Redesigning a nanobody against a bacterial DUF2442 protein

The surface this nanobody covered was mostly beta strand, with a tryptophan, a methionine and a phenylalanine lying among polar side chains. A short loop and the C-terminal tail lay at its margins. It belonged to a bacterial DUF2442 domain-containing protein, of which the sequence here may be a single domain.

Target sequence: MNPRVKFVNPTNNYQLMLEFTNGEWGVYDCKHLLNDGAYQAWRDIDYFRQVTVADGTLKWPQQQTINPDTLYLDSHKQ

Starting nanobody: QVKLEESGGGLVQAGGSLRLSCAASERLSSRSAVAWFRQAPGAEREFVAVISWGNGITYYADSVKGRFTISRDNAKVTVYLQMNNLKREDTAVYFCAVQLSPRNPLDPEKYDYWGQGTQVTVSS

This is the structural model for those sequences.
């Protein structure tokens, strides 16, 4: 099972700094998702910044989420 | 024990630039990361930027992104902070810190060794 996210810090340019349960940290770039209809609410940057860690991944208030394995594998990890 | 020595601080007018250096006393592994933090009088130590030693991945505080650039020179075992378009709110003592293994880079308590700090003062 891939490590799960345990900490998130969003930026004003649609990046997320993540720390995973195995101690790795990295950056996930969300810009490629802004044109996906499921994530159009993110175009409000103040909304994007409301992300939290939940259920081993990320959740936004309107229940947007990212597949936890995708989050780990596609993050640019140190 | 890794010793860190900062240099390059000073007095600069708003809109100006400075480059800080942080030299490490010994080679760093690919698991290490080096960060800059800053502390203004009466404030808590604030994260500025981090670079991973192995693959050069960087992360910046929003307050400095687009103005500051962190970089490394592996041969000199040195990390730099290029600070452009300086503002009065950038006035602080700047510290470099190293973590020898990966942990939350935003948390100052997750760093193993710290430099003594270098003062940056932005006048306007």
């Amino acid at each position: 099972m891939n490590p799960r996210v345990k900490f998130v810090n969003p930026t004003n340019n649609y990046q997320l700094m993540l720390e995973f349960t195995n101690g790795e940290w990295g950056v996930y770039d969300c810009k490629h998702l802004l044109n996906d209809g499921a994530y159009q609410a993110w175009r409000d940057i103040d909304y994007f910044r409301q992300v939290t860690v939940a259920d081993g991944t990320l959740k936004w208030p309107q229940q947007q989420t990212i597949n936890p394995d995708t989050l780990y594998l596609d993050s640019h990890k140190q | 024990q890794v010793k860190l020595e900062e240099s390059g601080g000073g007095l600069v007018q708003a809109g100006g630039s400075l480059r800080l250096s942080c030299a490490a006393s010994e080679r760093l592994s690919s698991r290490s990361a080096v960060a800059w933090f800053r502390q203004a009088p009466g404030a808590e130590r604030e994260f500025v930027a981090v670079i991973s030693w192995g693959n050069g991945i960087t992360y910046y505080a929003d307050s400095v992104k687009g103005r500051f650039t962190i970089s490394r020179d592996n041969a000199k075992v040195t990390v730099y902070l290029q600070m452009n378009n300086l503002k009065r709110e950038d006035t602080a003592v700047y510290f470099c810190a190293v973590q020898l293994s990966p942990r939350n880079p935003l948390d100052p308590e997750k760093y193993d060794y710290w430099g003594q700090g270098t003062q940056v003062t932005v006048s306007s």

Residues were numbered sequentially along each chain, with no antibody numbering scheme. All the structures and effects below were computed, and none was confirmed by experiment. Each variant was made from the best design so far, called the template, and compared with it. Every substitution was in the nanobody.

Changing leucine 106 to aspartate was predicted to diminish binding sharply. Leu106, in the CDR3 loop, had rested against the target's Phe7, Asn9 and Met17, and the variant could not be placed reliably on the target. Covering a charged group with a largely nonpolar patch costs it its water, which probably explained the loss.

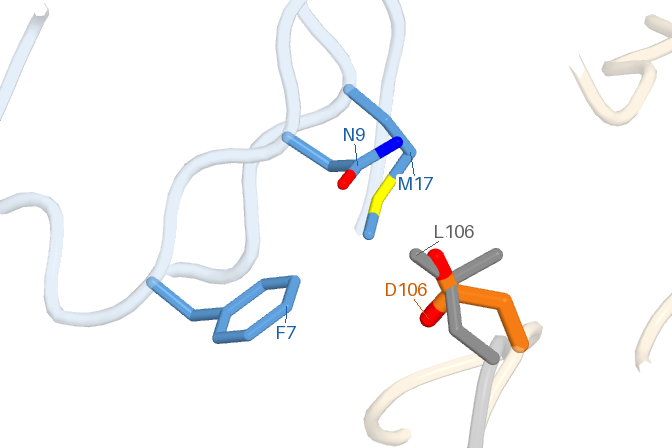
Leucine 106 to aspartate, overlaid on the template's pose near Phe7, Asn9 and Met17, with the old side chain gray, the new one orange and target residues blue. Only one of the repeated predictions is pictured each time, with dashes for its possible hydrogen bonds; the text counts only contacts that most of the models share.

With proline 105 changed to alanine, the modelled interaction got much weaker. This CDR3 proline had fitted against the target's Met17 and Trp25, whereas the alanine variant had no dependable pose. Proline offers a nonpolar ring and restrains the backbone, and alanine may have fallen short in both respects.

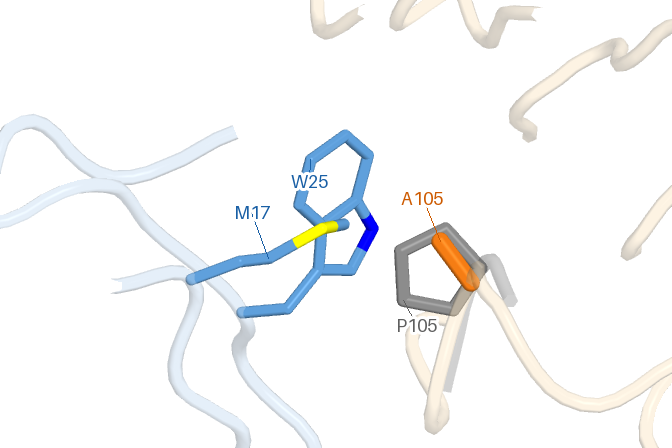
Proline 105 to alanine, with the target's Met17 and Trp25.

Substituting asparagine 104 to glycine also brought a large drop in predicted binding. Asn104 in CDR3 had lain against the target's Phe7 and Glu19, with its backbone hydrogen-bonded to Glu19. Glycine could in principle keep that bond, but the variant's position was uncertain, perhaps because it lost the side-chain packing and loosened the loop.

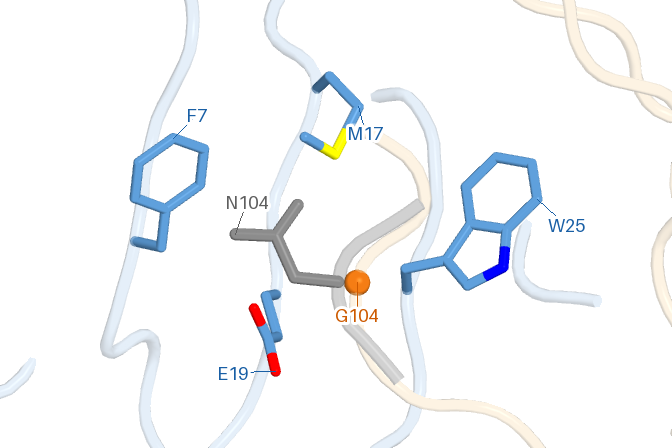
Asparagine 104 to glycine, with the target's Phe7, Met17, Glu19 and Trp25.

Arginine 103 to glutamine, together with asparagine 104 to glutamine, made the modelled interaction far weaker and left no trustworthy pose. Arg103 in CDR3 had only brushed the target's Glu19, Gly23 and Trp25. The pair removed a positive charge and lengthened the side chain beside the target's Phe7, and either could have been responsible.

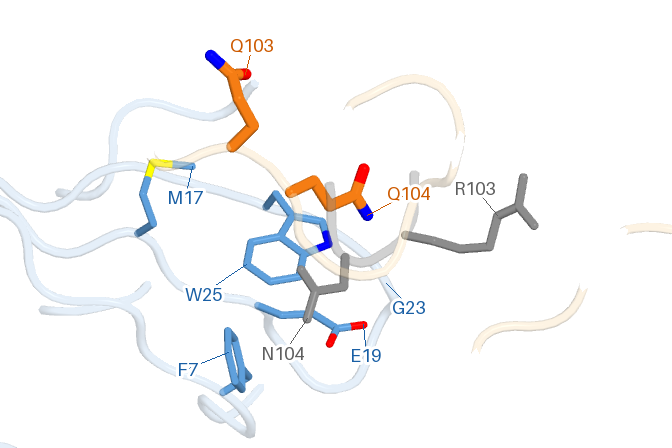
Arginine 103 and asparagine 104, each to glutamine, near the target's Phe7, Glu19, Gly23 and Trp25.

Glutamine 99 to glutamate and asparagine 104 to proline were together predicted to diminish binding greatly. Gln99 in CDR3 had formed a hydrogen bond with the target's Trp25, and glutamate added a negative charge there. Proline has no backbone NH to offer the target's Glu19. With no reliable pose, these remained possible causes that could not be separated.

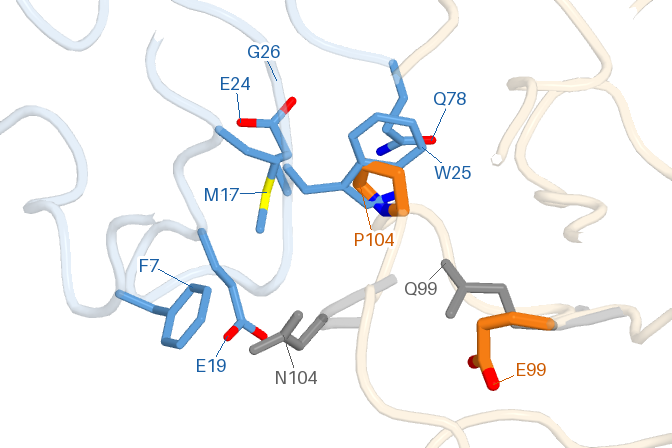
Glutamine 99 to glutamate and asparagine 104 to proline, overlaid on the template's pose near the target's Phe7, Glu19 and Trp25.

Changing isoleucine 57 to leucine was predicted to boost binding. In the CDR2 loop, Ile57 had packed only against the target's His76, while leucine also reached Trp25, Lys77 and Gln78. The two side chains are the same size, but leucine branches farther from the backbone, which seemed to let it span the gap between the target's strand and tail. This variant became the template.

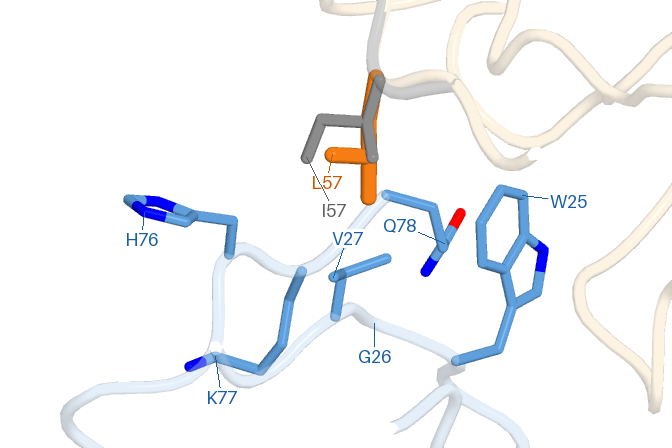
Isoleucine 57 to leucine, with the target's Trp25, His76, Lys77 and Gln78.

The modelled interaction became far weaker with serine 52 to tyrosine and asparagine 104 to phenylalanine. In the template, Ser52 in CDR2 had touched the target's Gln78, and Asn104 had met its Phe7 and Glu19. The variant found no convincing placement. Either aromatic ring may have been too bulky for a site that had held a small polar residue.

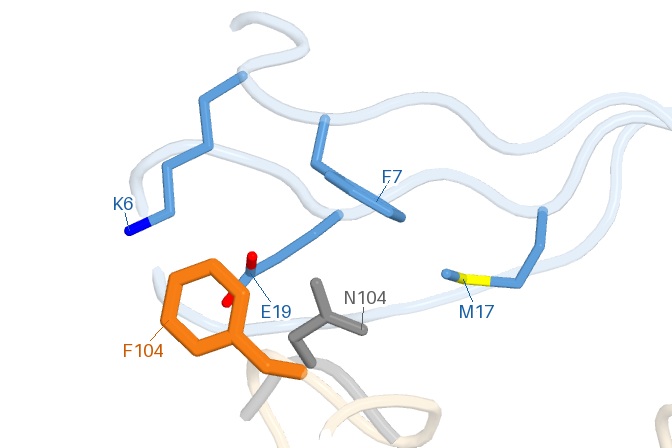
Asparagine 104 to phenylalanine, overlaid on the template's pose near the target's Lys6, Phe7, Met17 and Glu19.

Pairing arginine 103 to glutamine with proline 105 to glutamine cut predicted binding steeply, and the complex could not be modelled with confidence. A flexible polar chain replaced the ring that had met the target's Met17 and Trp25. That fitted the earlier alanine result, although losing the arginine could have contributed too.

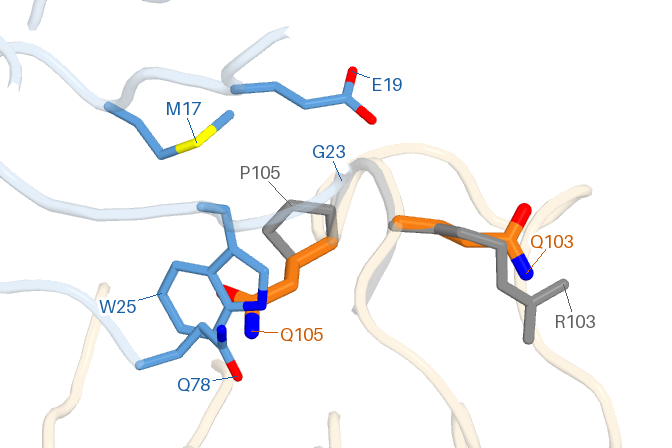
Arginine 103 and proline 105, each to glutamine, overlaid on the template's pose near the target's Met17, Glu19, Gly23 and Trp25.

When leucine 57 was changed to asparagine, the modelled interaction got much weaker. The contacts with the target's Trp25, His76, Lys77 and Gln78 gave way to an uncertain pose. Asparagine resembles leucine in outline but is polar, which suggested that this site needed a hydrophobic surface as well as a suitable shape.

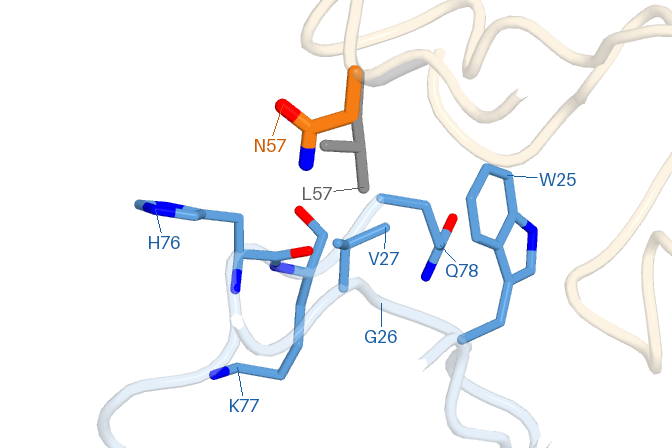
Leucine 57 to asparagine, overlaid on the template's pose near the target's Trp25, His76, Lys77 and Gln78.

Arginine 103 to isoleucine was predicted to diminish binding severely. No reliable pose emerged, and the arginine's glancing contacts with the target's Glu19, Gly23 and Trp25 did not explain so large an effect. Its charge or its influence on the loop's shape may have mattered.

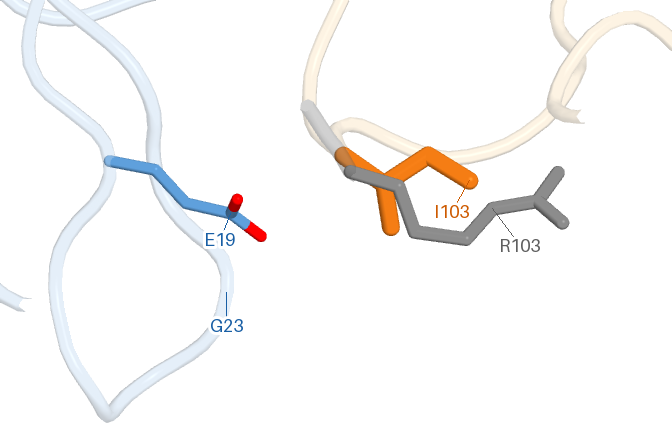
Arginine 103 to isoleucine, with the target's Glu19 and Gly23.

Proline 102 to serine, combined with proline 105 to threonine, left the modelled interaction far weaker. Pro102 had leaned on the target's Gln78, and Pro105 on its Met17 and Trp25. Removing both rings may have made CDR3 too flexible, but the variant had no well-defined pose in which to check this.

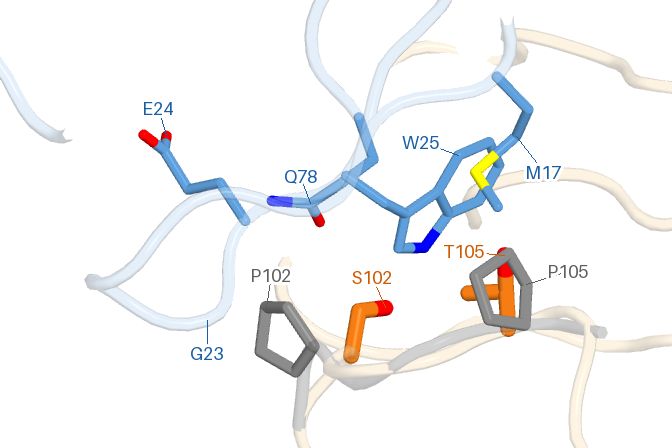
Proline 102 to serine and proline 105 to threonine, overlaid on the template's pose near the target's Met17, Trp25 and Gln78.

Predicted binding fell a long way with valine 50 to leucine and leucine 57 to tyrosine. Both original CDR2 residues had packed against the target's Trp25, and both replacements were larger. Crowding around the tryptophan was a plausible cause, though the variant's placement was unreliable and neither substitution was tested alone.

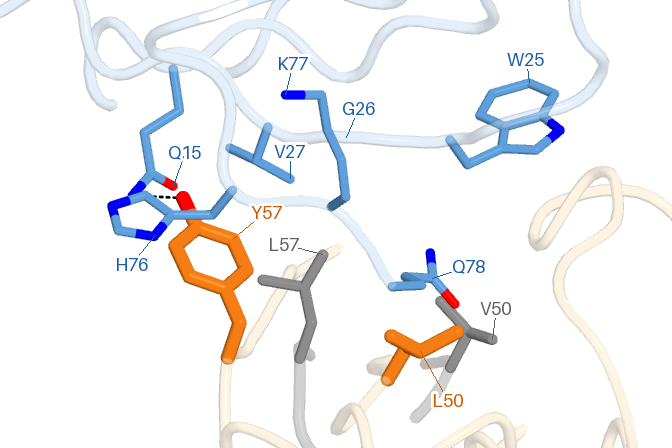
Valine 50 to leucine and leucine 57 to tyrosine, with the target's Trp25, Val27, His76 and Gln78.

With asparagine 55 to alanine and tyrosine 59 to tryptophan, the modelled interaction got stronger. In CDR2, Tyr59 had packed on the target's Thr11, Met17 and Val27 and hydrogen-bonded to both the side chain and backbone of Asn9. Tryptophan gave up the backbone bond but kept the rest, and its broader ring added packing against Asn9, Gln15 and Leu16. Ala55 only grazed the target's tail, where Asn55 had bonded to the Lys77 backbone and packed on Gln78.

Neighboring contacts shifted too. The nanobody's Ser52 regained contact with the target's Trp25, and Leu57 traded the target's Lys77 for Gly26 and Val27. Asp62 in the framework lost its contacts with the target's Thr11 and the Asn12 backbone. Wider packing across the strands may have outweighed the lost hydrogen bonds, but neither substitution could be credited alone. Both were carried into the new template.

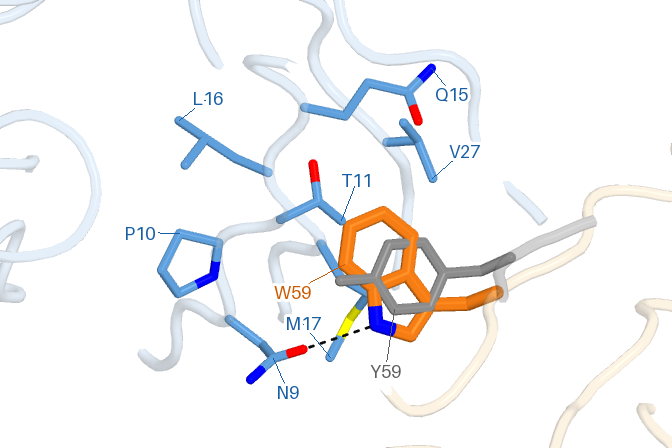
Tyrosine 59 to tryptophan, with the target's Asn9, Thr11, Gln15, Leu16, Met17 and Val27.

Changing arginine 31 to asparagine left predicted binding essentially unchanged. This CDR1 position only skimmed the target's Gln78 with either side chain, so it probably contributed little. The template kept its arginine.

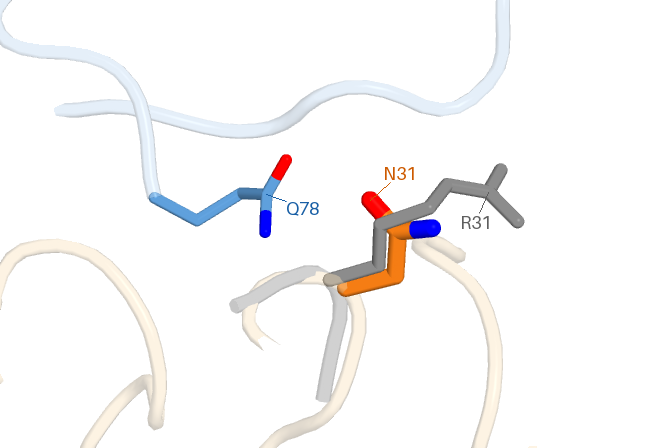
Arginine 31 to asparagine, with the target's Gln78.

Alanine 55 to aspartate and proline 102 to leucine were jointly predicted to diminish binding heavily. Ala55 had sat just beside the target's Lys77 and Gln78, and Pro102 against Gln78. Any attraction between the aspartate and that lysine was not enough to yield a credible pose, and either substitution could have disturbed the fit along the tail.

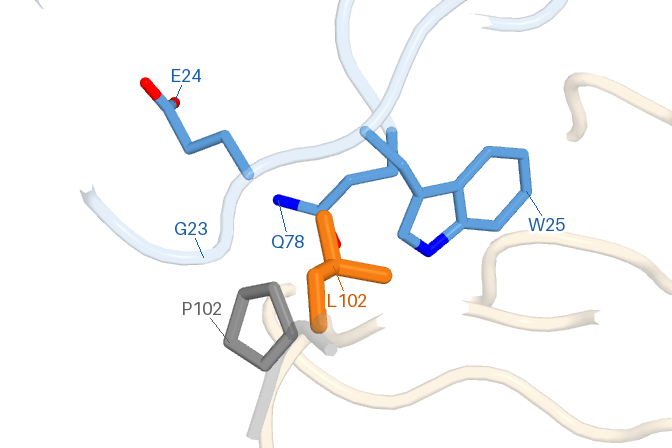
Proline 102 to leucine, overlaid on the template's pose near the target's Gly23, Glu24, Trp25 and Gln78.

Proline 102 to leucine with proline 105 to leucine made the modelled interaction much weaker. The prolines' packing against the target's Gln78, Met17 and Trp25 was replaced by a poorly defined complex. Since leucine is also nonpolar, the result hinted that ring shape or backbone restraint mattered at one or both positions.

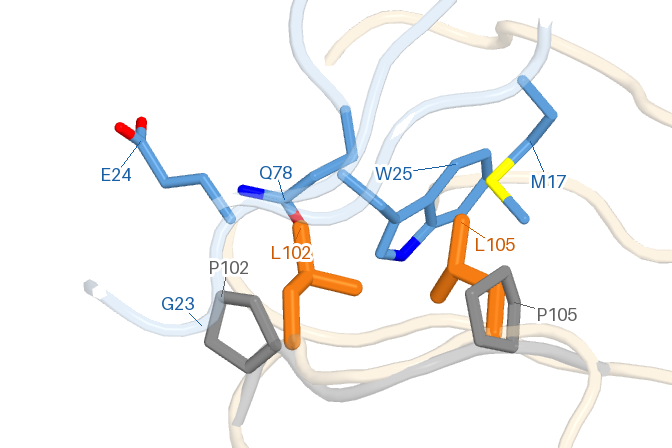
Prolines 102 and 105, each to leucine, overlaid on the template's pose near the target's Met17, Trp25 and Gln78.

For proline 102 to histidine, the predicted loss of binding was large. Histidine kept the packing on the target's Gln78, added a hydrogen bond to it and reached Glu24, while the nanobody's Ala55 also settled against Gln78. However, the target's Trp25 lost both its contact with Ser52 and its hydrogen bond with Gln99. The gains at the edge seemed to come at the expense of a more valuable fit around the tryptophan.

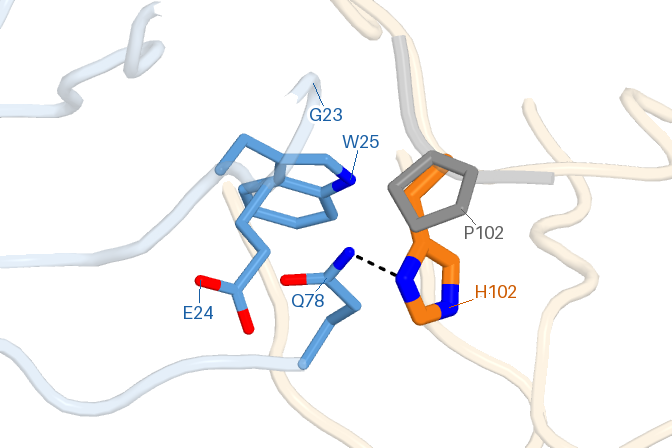
Proline 102 to histidine, with the target's Gly23, Glu24, Trp25 and Gln78.

The best design overall carried isoleucine 57 to leucine, asparagine 55 to alanine and tyrosine 59 to tryptophan. Its interface was modelled with confidence, and it was predicted to bind far more strongly than the starting nanobody.

Final nanobody: QVKLEESGGGLVQAGGSLRLSCAASERLSSRSAVAWFRQAPGAEREFVAVISWGAGLTWYADSVKGRFTISRDNAKVTVYLQMNNLKREDTAVYFCAVQLSPRNPLDPEKYDYWGQGTQVTVSS

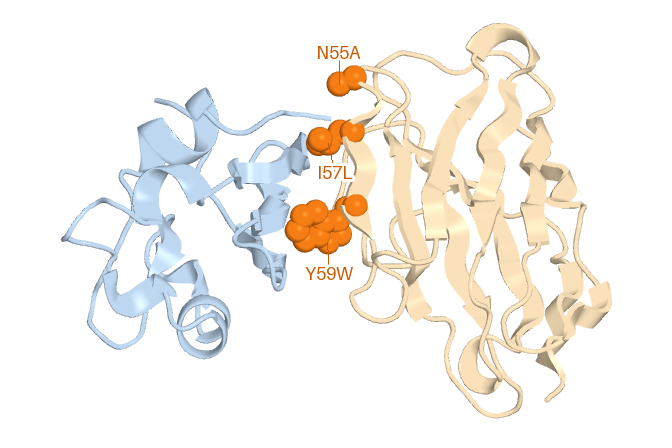
The final complex, with the target pale blue, the nanobody pale orange and the side chains that differ from the start as orange spheres.

The predictions favored a binder that enclosed the target's Trp25 and covered the neighboring Met17 and Phe7. On the nanobody's CDR2 side, that meant compact Val50 and Ser52, a hydrophobic leucine at 57 linking the target's strand and tail, and a broad tryptophan at 59 alongside alanine at 55. In the framework, Asp62 formed a salt bridge with the target's Arg49 and Lys65 a hydrogen bond with its Asn13, though neither was varied.

In CDR3, the predictions favored keeping Gln99 bonded to the target's Trp25, prolines at 102 and 105, a small polar asparagine at 104 and a nonpolar leucine at 106. They also favored retaining Arg103, whose backbone bonded to that of the target's Gly23 in the final model. They argued against charge at 106, a polar side chain at 57, loosening or enlarging the residues of CDR3, and gaining contacts at the edge at the cost of those with the target's Trp25.